# Mutating a Minibinder Against a Pseudomonas Thioredoxin

The target was thioredoxin 1 from an unclassified Pseudomonas, a member of a family of small redox proteins.

Target sequence: MQTAYQPETFDHDTLLHDSGLLLMEFGTNWCVHCQAARQYLLPVLAEYPQVRHLQIEDGPGRRLGRAYKVKLWPTMVFLRDGQEVARLVRPSHTGLIEEAFEQLAGQG

Starting binder, a 64-residue minibinder: NKRKRIRRLRRILKDLTFFIKFVAEEGKKGDFSPGSQNYKAYIQGKKEYYAAKAELIRLEKELA

This is the structural model for those sequences.
Amino acid sequence: MQTAYQPETFDHDTLLHDSGLLLMEFGTNWCVHCQAARQYLLPVLAEYPQVRHLQIEDGPGRRLGRAYKVKLWPTMVFLRDGQEVARLVRPSHTGLIEEAFEQLAGQG
Amino acid sequence: NKRKRIRRLRRILKDLTFFIKFVAEEGKKGDFSPGSQNYKAYIQGKKEYYAAKAELIRLEKELA
């Protein structure tokens, strides 16, 4: 299984001033729910190359996880110009992910 | 349009088939009692599955 979640290298204030389209995915490399959600996420993500995808490690003492009140992994936060426009917690199918990307990337 | 919705429903049903099995299997490794997260996800997944299936059948009849 590939490991992709990394410790954050920026703070919440930096994200609030970031421009563009961002999917911030919170989780851990050992999380089986995170691994399962990849099959729903990756096909949709491939259709939106304009969306930046960051996988942020969460756990005790992680500031971004607290700022976004992450409780379960994975939590996918969709940000447009630093503003949260959608959120998914342990999504069960690609349809939920497609809806979130449509909200993020367009007037849907 | 109905054809786009049908394609989306078929993908949703495929994903839910996997999801339902996944949470049941994960529940069996630990906690699958009523009230557990995996059990709740299993029950909700089945509800979503049958709702999506009913909609798919209805739309397929409308295009037949």
């Amino acid at each position: 299984m590939q490991t992709a979640y990394q410790p954050e290298t920026f703070d919440h204030d930096t994200l609030l001033h970031d421009s563009g389209l961002l999917l911030m995915e919170f989780g851990t490399n050992w999380c089986v729910h995170c691994q399962a959600a990849r099959q729903y996420l990756l096909p949709v993500l491939a259709e939106y190359p304009q969306v930046r995808h960051l996988q942020i490690e969460d756990g005790p003492g992680r500031r971004l996880g607290r700022a976004y009140k992450v409780k379960l992994w994975p939590t996918m936060v969709f940000l447009r110009d630093g503003q949260e426009v959608a959120r998914l917690v342990r999504p069960s199918h690609t349809g939920l992910i497609e809806e979130a990307f449509e909200q993020l990337a367009g007037q849907g | 349009n109905k054809r786009k919705r049908i394609r989306r429903l078929r993908r949703i049903l495929k994903d839910l088939t996997f999801f339902i099995k996944f949470v049941a299997e994960e529940g069996k490794k630990g906690d699958f009692s009523p009230g557990s997260q995996n059990y709740k996800a299993y029950i909700q997944g089945k509800k979503e599955y049958y709702a999506a299936k009913a909609e798919l059948i209805r739309l397929e009849k409308e295009l037949a």

The site combined helical target residues, including V32, H33, A36, Q39, Y40, E47, T94, G95, E98 and E102, with loop residues such as R90, S92 and H93. The binder's first helix lay across it, and Q37 and E48 reached it from the second helix.

All structures and changes in binding described here were computed from predicted interfaces, not measured. Each trial mutated the binder and compared it with the reference, the best design up to that point.

## Trial 1: F22->S

F22->S was strongly disfavored by the calculation. The phenylalanine had covered target V32, H33 and A36, and with serine the binder could not be placed reliably. A small polar side chain probably left this largely nonpolar patch exposed.

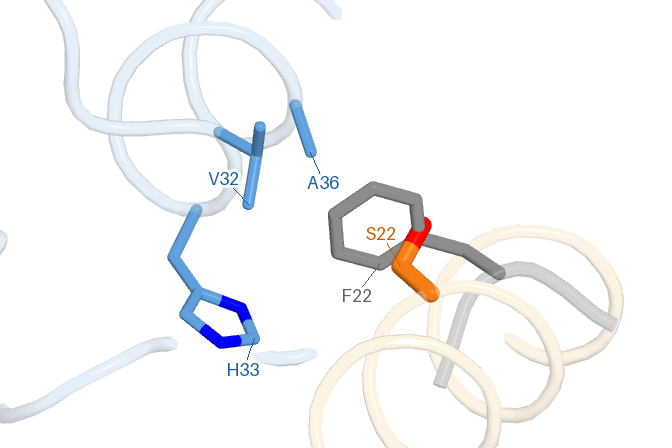
F22->S beside target V32, H33 and A36, with the old side chain gray, the new one orange and target residues blue. The close-ups each come from a single predicted structure, whose polar contacts are dashed; a bond that most other predictions lack is treated as absent in the text.

## Trial 2: D15->S

D15->S ranked higher and became the reference. Serine gave up one hydrogen bond to target T94 but kept the one to its backbone, along with contact with Y40 and H93. Binder R11 gained a salt bridge to target E47, perhaps because a neighboring aspartate no longer competed for it.

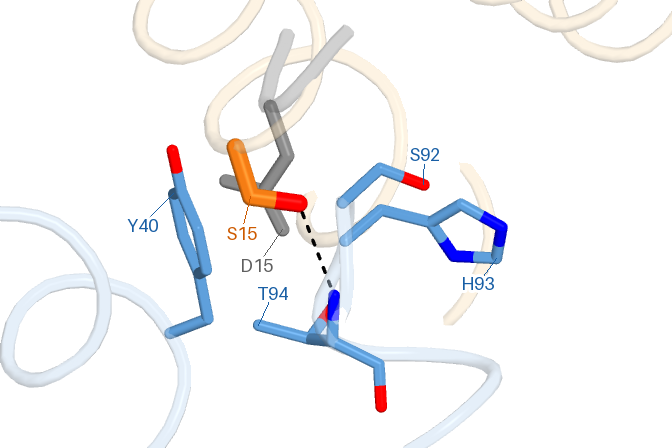
D15->S with target Y40, S92, H93 and T94.

## Trial 3: F19->Y

The ranking was essentially unchanged by F19->Y, so phenylalanine stayed. Either ring rested against target Y40 and S92, and the added hydroxyl found no hydrogen-bonding partner on the target.

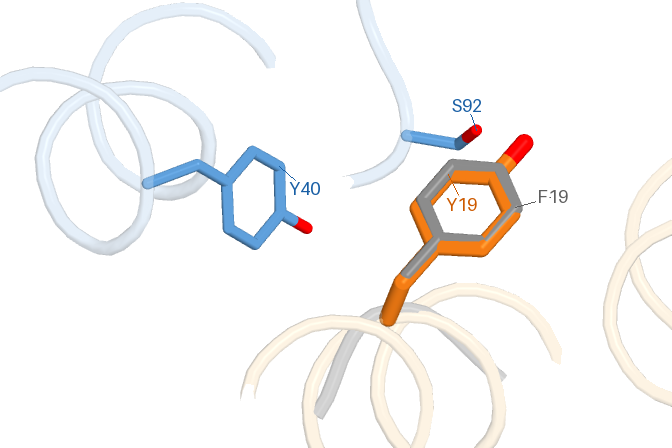
F19->Y with target Y40 and S92.

## Trial 4: F22->S

Tried on the reference carrying S15, F22->S ranked far lower. Serine only grazed target V32, H33 and A36, where the ring had lain, and binder F18 lost contact with A36. Removing the ring apparently loosened the neighboring helical turn too.

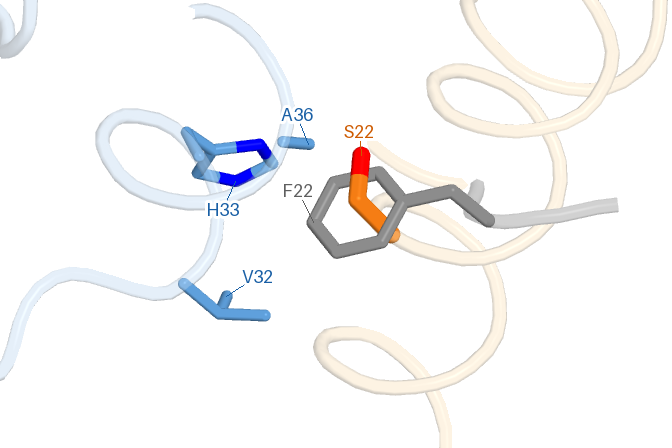
F22->S with target V32, H33 and A36.

## Trial 5: E48->D

E48->D was expected to enhance affinity and was carried forward. In the reference, this second-helix glutamate merely brushed target S92 and H93, as did the shorter aspartate. The contacts did not explain the gain.

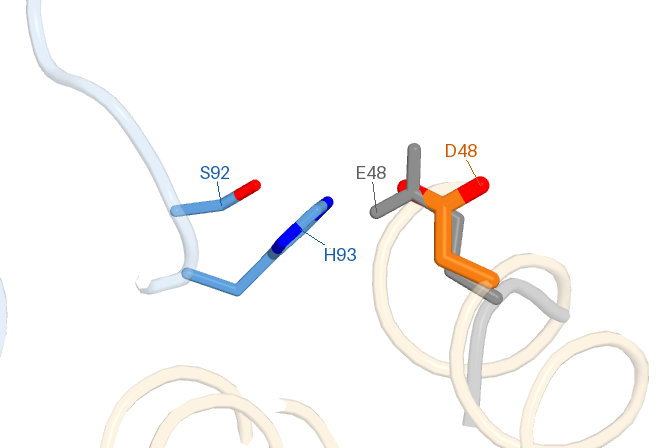
E48->D with target S92 and H93.

## Trial 6: F19->Y

With D48 in place, the calculation was indifferent to F19->Y. Tyrosine again reproduced phenylalanine's contacts with target Y40 and S92, suggesting that the hydroxyl was tolerated but added nothing. F19 was retained.

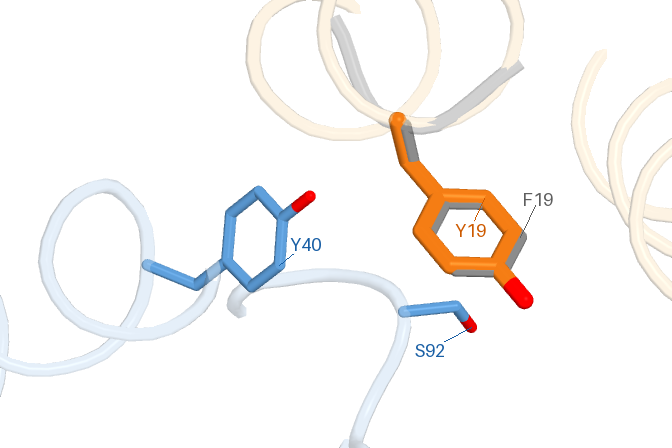
F19->Y with target Y40 and S92.

## Trial 7: F22->R and Q37->W

Together, F22->R and Q37->W were heavily disfavored, and no dependable complex emerged. Arginine replaced the ring over target V32, H33 and A36 with a charged chain, while tryptophan removed the amide that had hydrogen-bonded to target R90. Either could have been responsible.

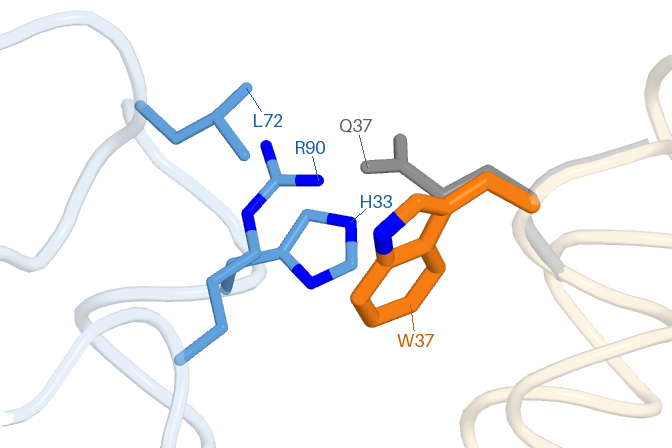
Q37->W, laid onto the earlier design's pose, with target H33, L72 and R90.

## Trial 8: L16->Y

A large drop in predicted affinity followed L16->Y. Leucine had leaned against target H93, whereas the tyrosine variant had no well-defined binding position. The space beside this loop may have been too tight for a rigid ring.

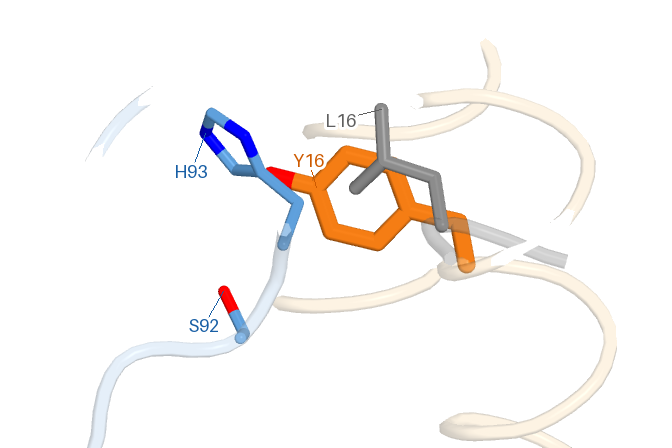
L16->Y with target S92 and H93.

## Trial 9: F18->H

The calculation favored F18->H, which became the reference. Histidine preserved the contacts with target A36, Q39 and Y40 and added hydrogen bonds to Q39 and Y40. The backbone of binder F19 also gained a hydrogen bond to Y40. A polar ring seemed to suit these partners because it could both cover them and pair with their polar groups.

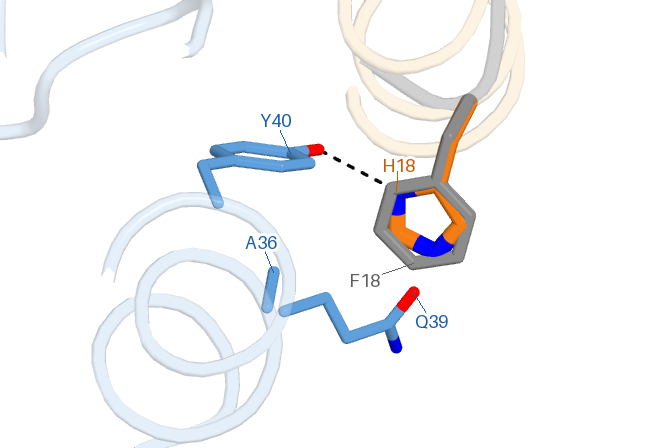
F18->H with target A36, Q39 and Y40.

## Trial 10: I12->R

I12->R ranked far below the reference. Isoleucine had nestled against target H93 and G95, with its backbone hydrogen-bonded to T94. The arginine variant's placement was uncertain, plausibly because so close an approach left little room for a bulky group that needed water around its charge.

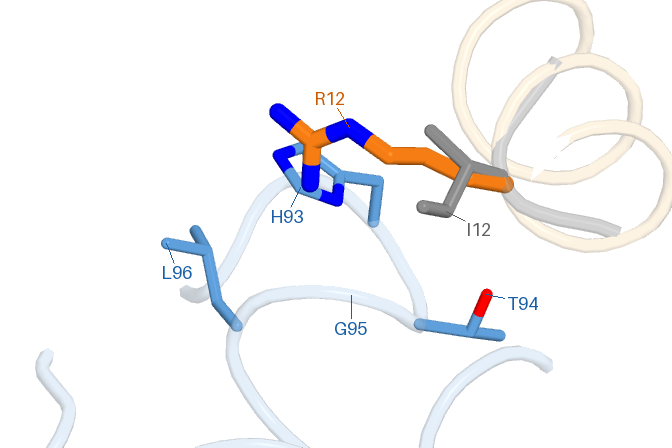
I12->R, laid onto the earlier design's pose, with target H93, T94, G95 and L96.

## Trial 11: F22->L

F22->L left predicted affinity about level and was not adopted. Leucine still covered target V32 and H33, although contact with A36 was lost, as was the hydrogen bond from binder Q37 to target R90. Read alongside the serine trials, this suggested a need for hydrophobic bulk, whether aromatic or not.

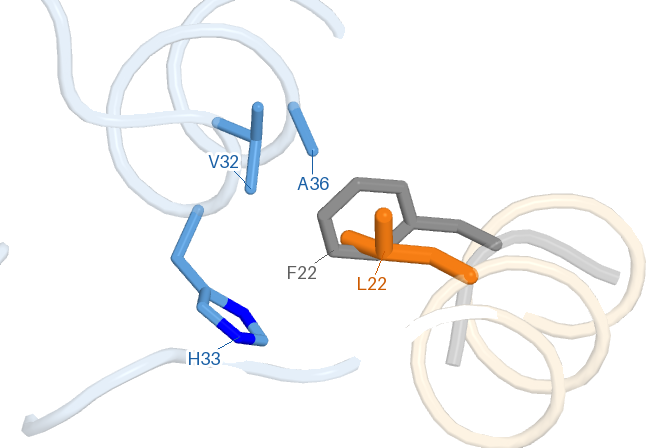
F22->L with target V32, H33 and A36.

## Trial 12: S15->N

S15->N was expected to reduce affinity sharply. The binder shifted, and asparagine met target Q39 instead of serine's partners Y40, H93 and T94. Binder R8, I12 and Q37 lost their polar links to target E102, T94 and R90, respectively. Since asparagine is neutral, its size or shape was a likelier cause than charge.

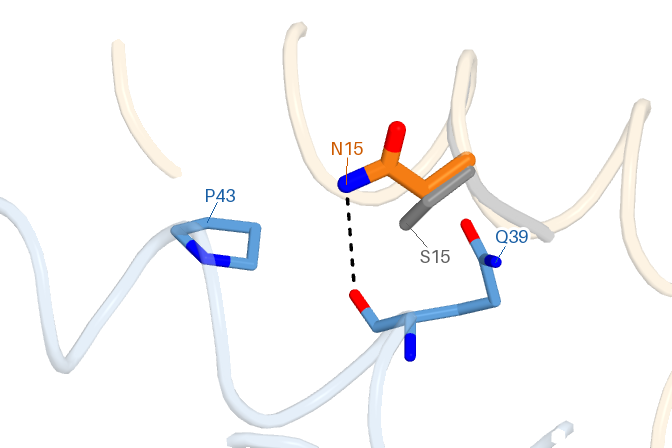
S15->N, with the old binder laid onto the new pose, beside target Q39 and P43.

## Trial 13: L16->F and N38->L

The pairing of L16->F with N38->L ranked much lower and gave no trustworthy binding arrangement. Binder L16 had touched target S92 and H93, while N38 had only skimmed H33. Crowding by a ring at position 16 would agree with the tyrosine trial, but the two mutations were not separated.

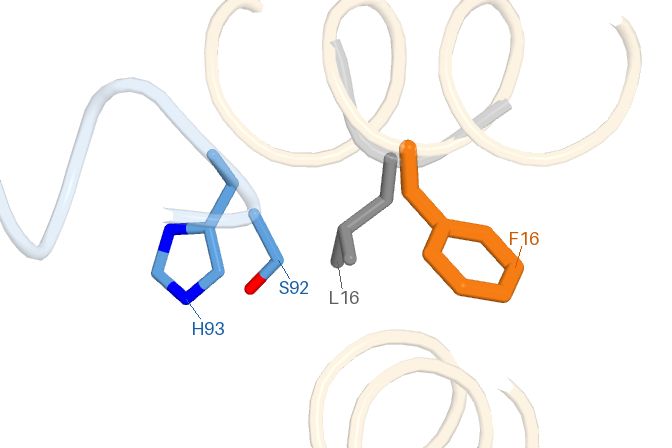
L16->F, laid onto the earlier design's pose, with target S92 and H93.

## Trial 14: K4->R and I12->M

K4->R with I12->M was favored by the calculation, and both entered the reference. Neither residue at position 4 made lasting target contact. Methionine kept the contact with target H93 and the backbone hydrogen bond to T94 but no longer touched G95, and binder R8 lost its salt bridge to target E98. These changes did not account for the gain, and neither mutation could be credited alone.

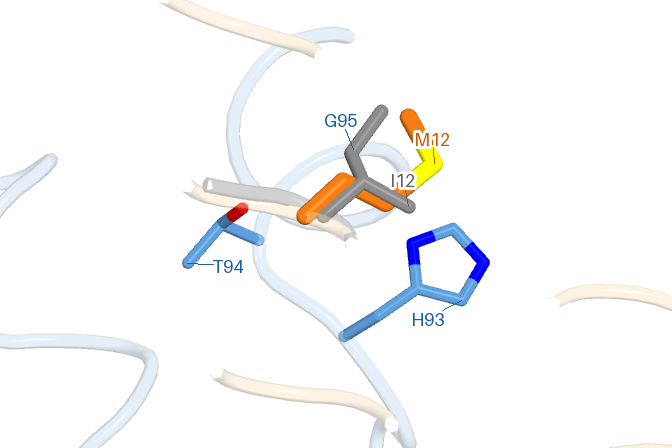
I12->M with target H93, T94 and G95.

## Trial 15: S15->E

S15->E ranked lower than the reference. Glutamate retained serine's contacts and added packing and a hydrogen bond with target T94. However, binder R8 lost its hold on target E98 and E102, and R11 lost its bridge to E47. The longer, acidic side chain appeared to gain locally at the expense of the nearby arginines.

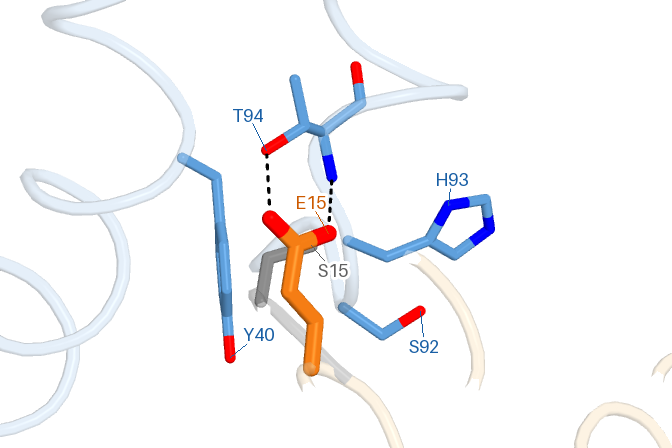
S15->E with target Y40, S92, H93 and T94.

## Trial 16: R11->Q and D48->S

The calculation weighed heavily against R11->Q combined with D48->S, leaving the binding geometry unresolved. Binder R11 had bridged target E47 and E98 and rested on T94, whereas D48 had scarcely reached S92 and H93. Losing the positive charge was a plausible cause, but position 48 had mattered before despite little contact.

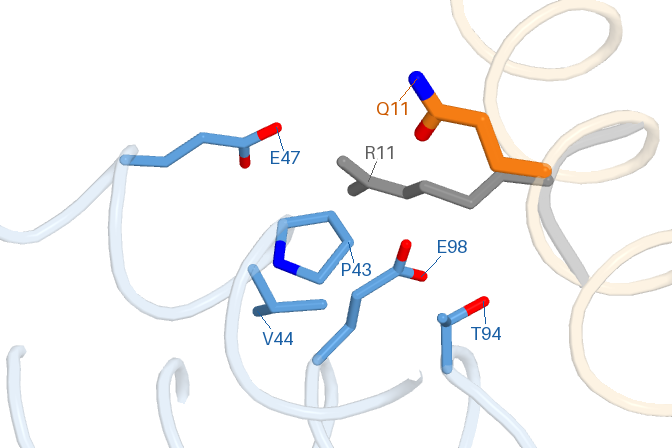
R11->Q, laid onto the earlier design's pose, with target P43, V44, E47, T94 and E98.

## Trial 17: M12->D

M12->D was strongly disfavored. Aspartate still touched target H93 and hydrogen-bonded to T94 and the G95 backbone, and binder R8 regained its bridge to target E98. Yet the new carboxylate also lay close to E98. Repulsion and the cost of shedding water probably outweighed those bonds. Since arginine had also fared poorly, the position seemed to prefer a nonpolar residue.

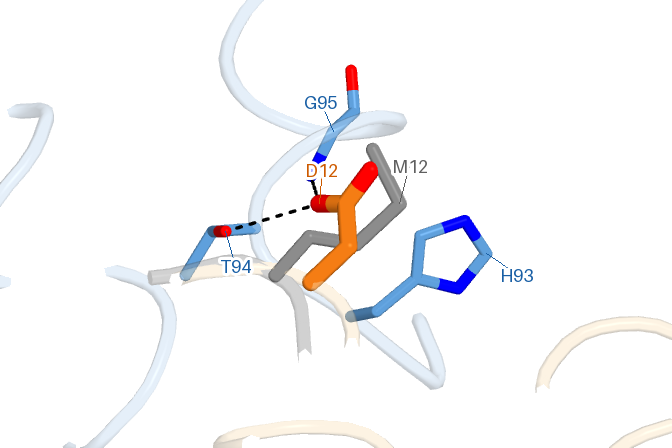
M12->D with target H93, T94 and G95.

## Trial 18: S15->D and H18->F

Combining S15->D and H18->F, both starting residues, ranked far lower. Aspartate recovered its extra hydrogen bond to target T94, but phenylalanine lacked histidine's bonds to Q39 and Y40 and lost contact with Y40.

Elsewhere, binder R8 traded packing against target E98 for a salt bridge, and L16 gained contact with S92. Binder R11 lost its bridge to target E47, and M12 its backbone bond to T94. The result agreed with the earlier gains from S15 and H18, without showing which reversal cost more.

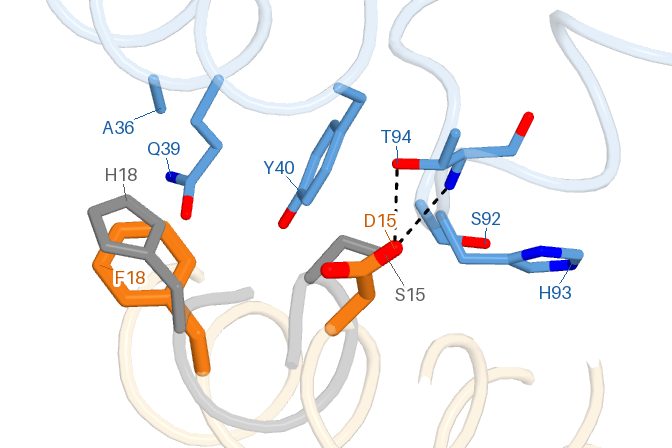
S15->D and H18->F with target A36, Q39, Y40, S92, H93 and T94.

## The final design

The best design was the reference established in trial 14, carrying K4->R, I12->M, D15->S, F18->H and E48->D. It ranked far higher than the start, and its interface was predicted with confidence.

Final sequence: NKRRRIRRLRRMLKSLTHFIKFVAEEGKKGDFSPGSQNYKAYIQGKKDYYAAKAELIRLEKELA

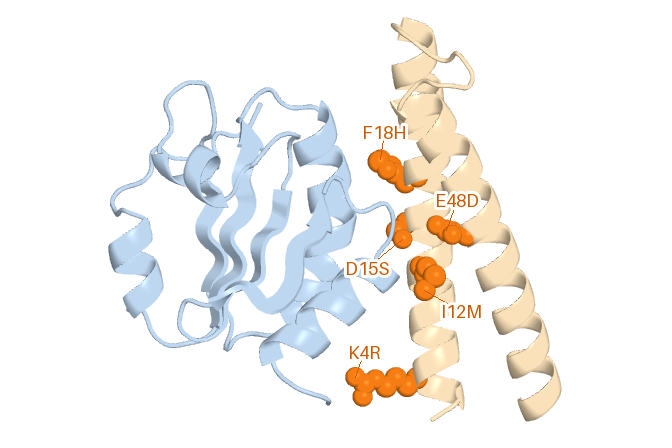
The whole final complex, with the target pale blue, the binder pale orange and side chains that differ from the start as orange spheres.

## What the target wanted

The predictions favored an interface carried by the binder's first helix, with nonpolar residues at key contacts. Position 22 needed a large hydrophobe, phenylalanine or leucine, over target V32 and H33. Beside target H93, position 12 suited methionine or isoleucine, and position 16 suited leucine. Position 19 accepted phenylalanine or tyrosine against target Y40 and S92.

Among the polar positions, the calculation preferred a small serine at 15, bonded to the target's T94 backbone, and histidine at 18, bonded to its Q39 and Y40. Binder R8 and R11 complemented target E47, E98 and E102, and Q37 reached target R90, though none of these binder residues was mutated alone. Aspartate was preferred to glutamate at 48 for reasons the contacts did not reveal.

The predictions argued against serine at 22, either charge at 12, larger side chains at 15, and tyrosine, possibly any aromatic ring, at 16. Added hydrogen bonds accompanied a predicted gain at 18, where the surrounding contacts survived, but did not rescue acidic residues at 12 or 15.